# Nanobody design against a Morganellaceae DUF4123 domain-containing protein

Target sequence: MNISINWQQWLTTPDKPPVFFMLNSLAEPNPIGRFYKNDWVEQAFPLYSGTPMDHLLAQSPWLVQPRSGYLSVIGHLLDSKTLSDNSWGWAYRSEDLWTQQLNHWRSRQQVILQEKQVLLRSMDPRILSQLLPAMIISDWSAFLTPVSELMIDTSDPQIYSRPENCGQGGNERLFVLDSHLSYAWHHSDYALKGKAFVISSHLWENHGELAEKLNESEGRLVERIINWLKARLENGDNISNLTSEDYLQTFNEQYPTTESHDG

Starting nanobody, numbered sequentially along the chain: QVQLVESGGGLVQPGGSLRLSCVASGFTISDSVMNWFRQAPGKEREFVAGVISFINDPYYADSVKGRFTVSRDDAKNTVYLQMNSLKPEDTGVYYCKRAALGPLPDLWGQGTQVTVSS

All structures and binding effects described here were computed, and none was observed in an experiment.

## Round 1: Asp57Tyr

The CDR2 mutation Asp57Tyr was predicted to strengthen binding. Asp57 had formed a hydrogen bond with Asn30, in a target loop, whereas the tyrosine packed against that residue. A broad ring may suit this spot better than a carboxylate, which is costly to strip of water. The variant became the incumbent.

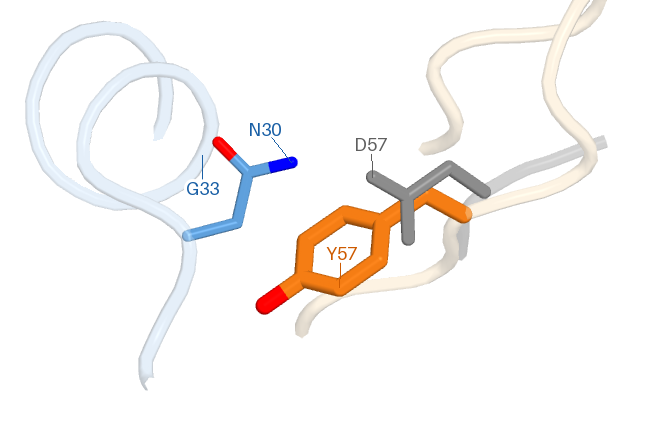
Asp57Tyr beside target Asn30 and Gly33, with the old side chain in gray, the new one in orange and target residues in blue. Here and below, any dashes link polar atoms that lie close in one sampled model; the text follows the consensus of the predictions, so the two can differ.

## Round 2: Tyr57Val, Leu101Ile and Gly102Arg

Combining Tyr57Val in CDR2 with Leu101Ile and Gly102Arg in CDR3 was predicted to weaken binding greatly. Val57 only grazed target Asn30. Ile101 kept the leucine's contact with target Trp62 and added Pro46. Arg102 preserved the glycine's backbone hydrogen bond to target Ala44, while also hydrogen bonding to Gln43 and packing against Phe45 and Trp98. Lost packing at position 57 or the bulk of arginine may have outweighed these additions, but the effects could not be separated. The incumbent stayed.

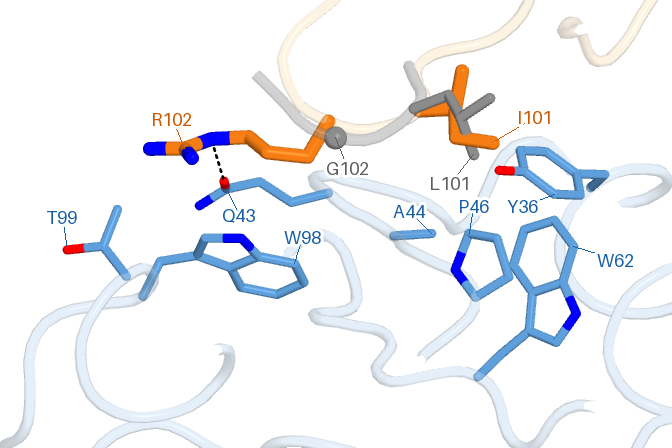
Gly102Arg and Leu101Ile with target Tyr36, Gln43, Ala44, Pro46, Trp62 and Trp98.

## Round 3: Ala100Tyr

With Ala100Tyr in CDR3, the nanobody was predicted to bind worse. The backbone hydrogen bond to target Tyr36 survived, and the new ring lay against Glu42 and Gln43 on a target strand. These contacts did not explain the decline, though a large ring may be awkward beside such polar residues. Ala100 was retained.

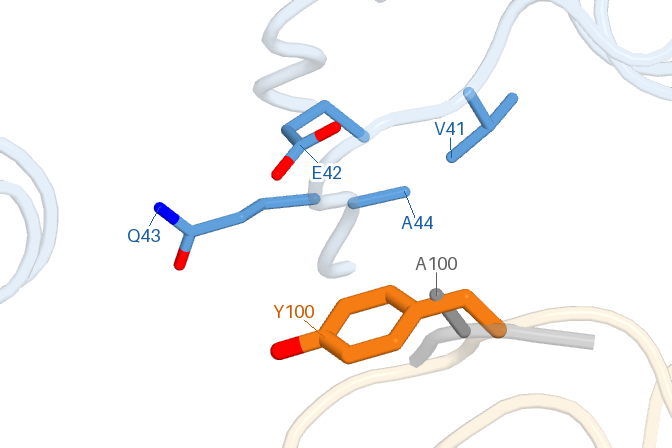
Ala100Tyr next to target Val41, Glu42, Gln43 and Ala44.

## Round 4: Ile52Asp, Leu101Met and Asp106Ser

Ile52Asp in CDR2, together with Leu101Met and Asp106Ser in CDR3, was predicted to make binding much weaker. The variant could not be placed reliably on the target, so its contacts were unknown. In the incumbent, Ile52 touched target Ile32 and Trp62, Leu101 also touched Trp62, and Asp106 formed a salt bridge with target Arg67 while lying near the like-charged Asp39. Putting a charge into a hydrophobic patch and removing a salt bridge were both plausible causes. None of the mutations was kept.

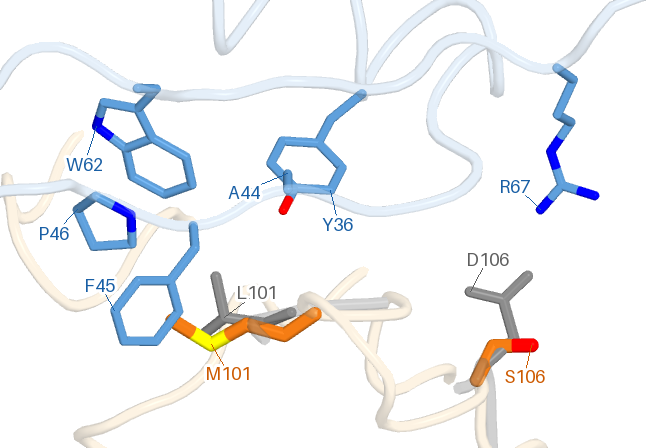
Leu101Met and Asp106Ser laid onto the incumbent's pose, near target Tyr36, Pro46, Trp62 and Arg67.

## Round 5: Val33Ser

On its own, Val33Ser in CDR1 was predicted to weaken binding sharply. Val33 had rested against Tyr36 on a target helix, and the serine variant yielded no trustworthy bound arrangement. A small, polar side chain probably cannot replace valine's branched hydrocarbon against an aromatic ring. The incumbent stood.

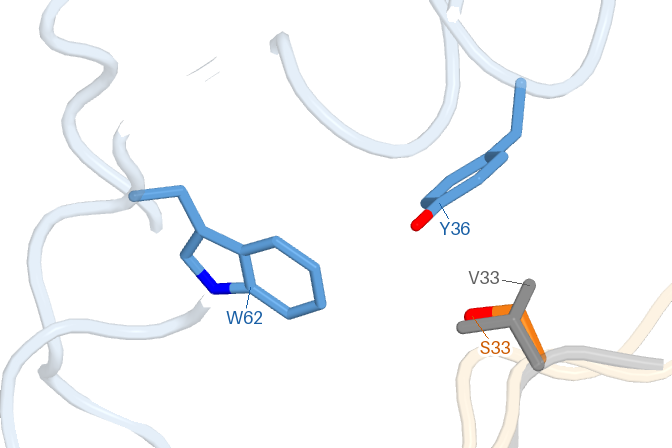
Val33Ser superimposed on the incumbent's pose, with target Tyr36 and Trp62.

## Round 6: Tyr59Val

The CDR2 variant Tyr59Val was predicted to bind far worse. Tyr59 had spanned Gly33, Tyr36 and Lys37 along the target helix, but valine reached only Lys37. It seemingly gave up the ring's coverage without offering another interaction in exchange, and it was discarded.

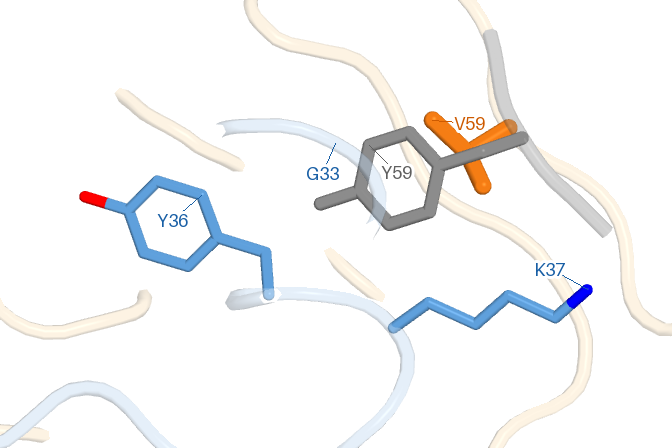
Tyr59Val against target Gly33, Tyr36 and Lys37.

## Round 7: Ala100Pro

Ala100Pro in CDR3 was predicted to improve binding. Proline kept the backbone hydrogen bond to target Tyr36 and added packing against Val41 and Glu42, although binder Ile52 lost touch with target Ile32. Since tyrosine had also added contacts here, the benefit more likely came from a compact fit or from proline stiffening the loop. This design, carrying Tyr57 and Pro100, became the incumbent.

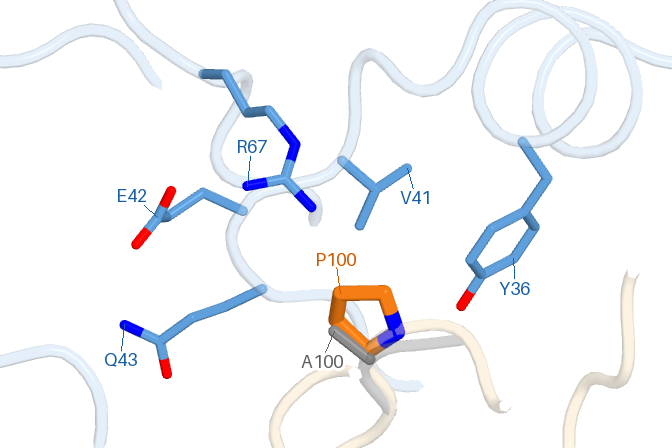
Ala100Pro among target Tyr36, Val41, Glu42, Gln43 and Arg67.

## Round 8: Val33Tyr, Ile52Arg and Lys97Tyr

A variant with Val33Tyr in CDR1, Ile52Arg in CDR2 and Lys97Tyr in CDR3 was predicted to bind much worse. Its position on the target was too uncertain to assign contacts. Previously, Val33 and Ile52 had packed against target Tyr36 and Trp62 respectively, and Lys97 had paired with target Asp39 despite the nearby positive charge of Arg67. Crowding at the aromatic residues or loss of the salt bridge could have been responsible. The incumbent was unchanged.

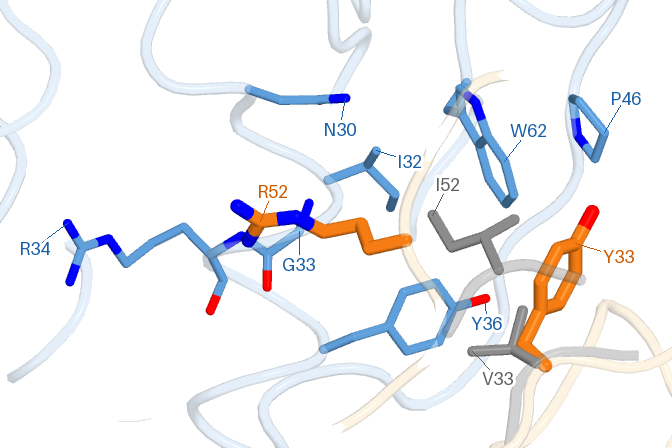
Ile52Arg and Val33Tyr laid onto the incumbent's pose, near target Ile32, Gly33, Tyr36 and Trp62.

## Round 9: Pro103Phe

Pro103Phe in CDR3 was predicted to leave binding about the same. Pro103 had made no persistent target contact, whereas phenylalanine reached target Trp98 and Thr99. Meanwhile, binder Pro100 lost its contact with target Glu42, so the gain and loss may have cancelled. Pro103 stayed.

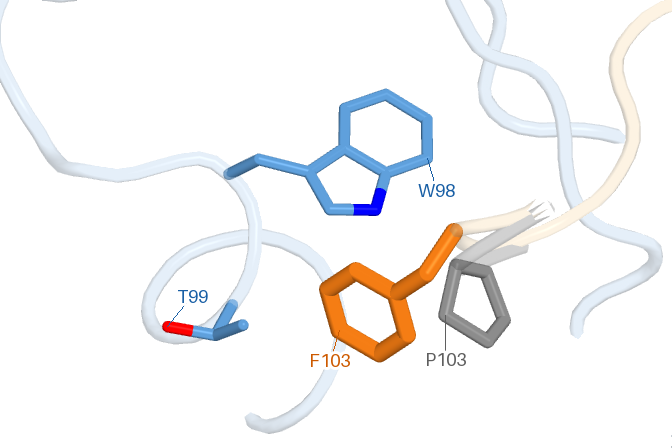
Pro103Phe beside target Trp98 and Thr99.

## Round 10: Tyr59Asp

Little change in binding was predicted for Tyr59Asp in CDR2. The incumbent's tyrosine packed against target Tyr36 and Lys37. Aspartate instead formed a salt bridge with Lys37, and binder Tyr60 gained a backbone hydrogen bond to that lysine. These polar interactions apparently compensated for the missing ring in a way valine could not. With no clear advantage, the mutation was not adopted.

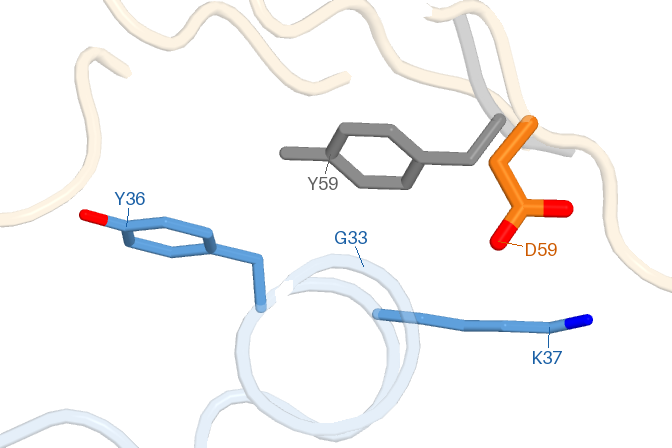
Tyr59Asp with target Gly33, Tyr36 and Lys37.

## Round 11: Val33Ala

Val33Ala in CDR1 was predicted to weaken binding. Alanine still touched target Tyr36, and elsewhere binder Ile52 and Phe54 gained contacts with target Ile32 and Leu57 respectively. A lone methyl group probably covered the ring less fully than valine, while its nonpolar character may explain why it cost less than serine had. Val33 was kept.

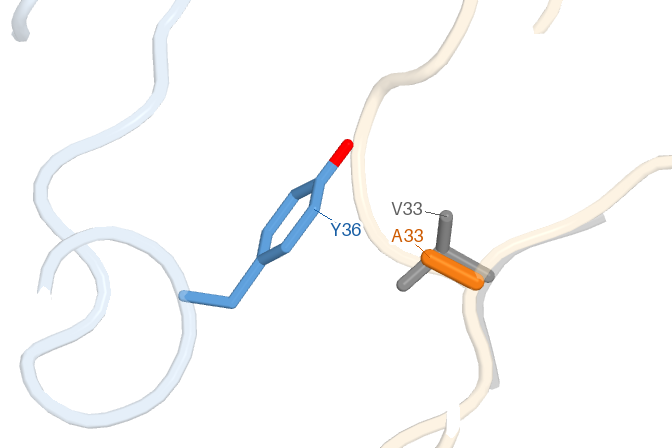
Val33Ala against target Tyr36.

## Round 12: Ile52Thr, Ile55Phe and Leu101Ile

Together, Ile52Thr and Ile55Phe in CDR2 and Leu101Ile in CDR3 were predicted to weaken binding substantially. Thr52 lost the isoleucine's contact with target Trp62 and found no lasting replacement. Phe55 retained target Ala58 but not Leu57, while Ile101 still touched Trp62. Binder Phe54 also traded target Trp62 for Leu57. Thinner packing around the tryptophan was a plausible cause, though no single mutation could be blamed. The incumbent remained.

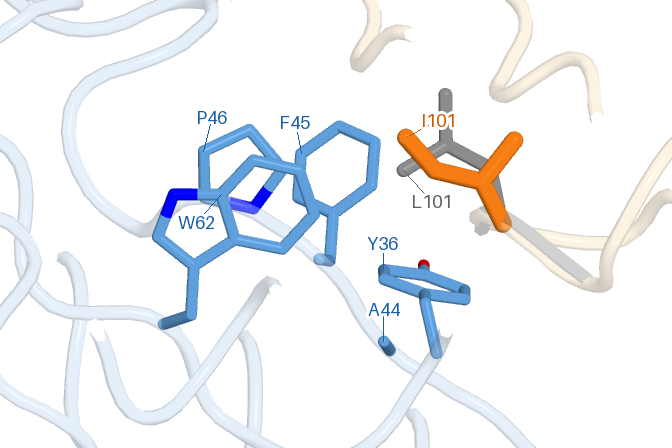
Leu101Ile near target Tyr36, Ala44, Phe45, Pro46 and Trp62.

## Round 13: Val33Asn

The nanobody bearing Val33Asn in CDR1 was predicted to bind far worse. Asparagine still lay against target Tyr36, and binder Phe54 picked up target Leu57, so contacts alone did not account for the drop. Together with the serine result, it suggested that this site tolerates polar groups poorly. The mutation was dropped.

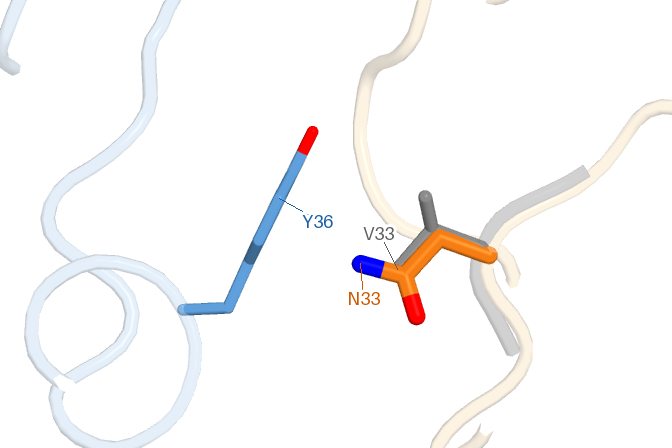
Val33Asn beside target Tyr36.

## Round 14: Val33Tyr, Phe54Trp and Gly102Thr

Val33Tyr in CDR1, Phe54Trp in CDR2 and Gly102Thr in CDR3 were jointly predicted to weaken binding by a large margin. Tyr33 still met target Tyr36, but binder Tyr59 no longer did. Trp54 kept target Pro46 and Trp62 and added Leu57. Thr102 retained the backbone pairing with target Ala44, added hydrogen bonds to that backbone and to Trp98, and packed against target Phe45, Trp98 and Leu102. Crowding by Tyr33 may have outweighed these gains, although that mutation was never tested alone. The incumbent was retained.

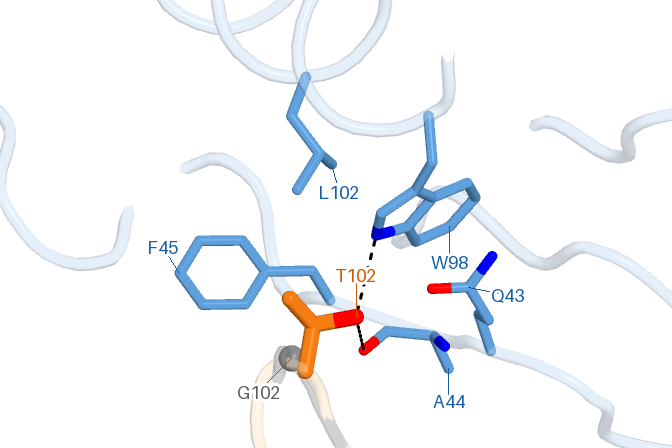
Gly102Thr with target Gln43, Ala44, Phe45, Trp98 and Leu102.

## Round 15: Phe54Ile, Ile55Leu and Gly102Ser

With Phe54Ile and Ile55Leu in CDR2 and Gly102Ser in CDR3, the design was predicted to bind better. Ile54 preserved the contacts with target Pro46 and Trp62. Leu55 kept target Ala58 and exchanged Leu57 for Ser25 and Trp62. Ser102 maintained the backbone bond to target Ala44, packed against Phe45 and Trp98, and hydrogen bonded to Trp98.

Elsewhere, binder Ile52 regained target Ile32, binder Tyr57 reached target Gly33, and the backbone bond between binder Tyr60 and target Lys37 returned. Modestly sized side chains may have let the loops settle more closely. Threonine had made similar contacts at position 102 in an unsuccessful combination, so the credit belonged to the set as a whole, which became the incumbent.

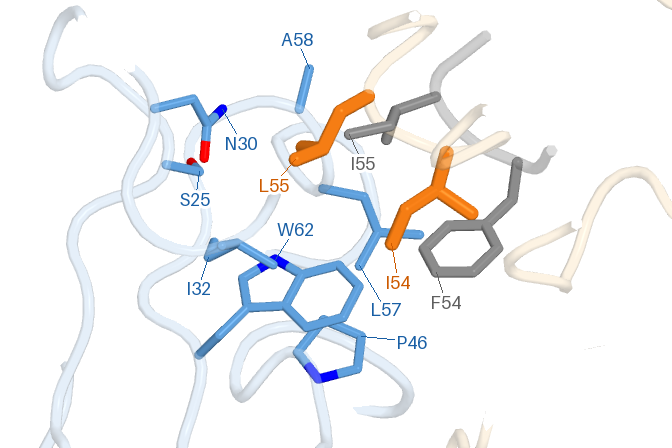
Ile55Leu and Phe54Ile among target Ser25, Pro46, Leu57, Ala58 and Trp62.

## Final design

The best design carried Phe54Ile, Ile55Leu, Asp57Tyr, Ala100Pro and Gly102Ser. It was predicted to bind far better than the starting nanobody, with a confidently modelled interface.

Final sequence: QVQLVESGGGLVQPGGSLRLSCVASGFTISDSVMNWFRQAPGKEREFVAGVISILNYPYYADSVKGRFTVSRDDAKNTVYLQMNSLKPEDTGVYYCKRAPLSPLPDLWGQGTQVTVSS

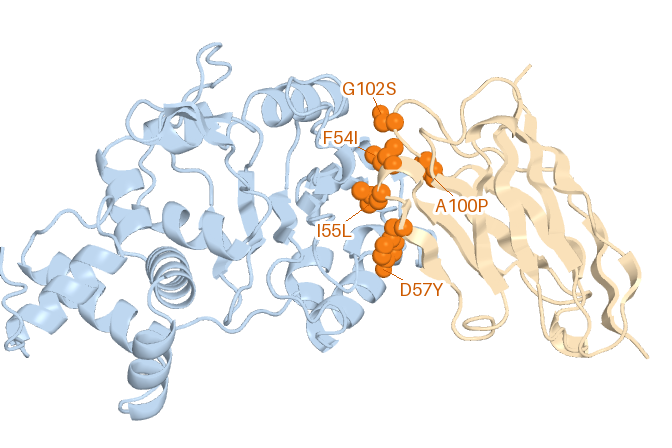
The final complex, with the target in pale blue, the binder in pale orange and side chains that differ from the start as orange spheres.

## What this target wants from a binder

The predictions favored nonpolar packing around target Tyr36 and Trp62. Against Tyr36, binder position 33 did best as valine, with alanine apparently too small and serine and asparagine too polar. Around Trp62, the best design used aliphatic side chains at binder positions 52, 54, 55 and 101, although these were only varied in combinations. Position 57 favored tyrosine over aspartate beside target Asn30. Position 59 accepted either a ring along the target helix or an aspartate paired with target Lys37, but not valine.

In CDR3, the predictions favored proline at position 100, which kept the backbone bond to target Tyr36. Serine at 102 was compatible with backbone pairing to target Ala44 and also reached Trp98. The final model retained salt bridges from binder Asp62, Lys97 and Asp106 to target Lys37, Asp39 and Arg67 respectively, though their individual value was not isolated.

The predictions argued against tyrosine at binder position 100 and, less conclusively, against tyrosine at 33 and polar or charged residues at 52. Extra contacts from larger side chains were not in themselves a sign of stronger predicted binding.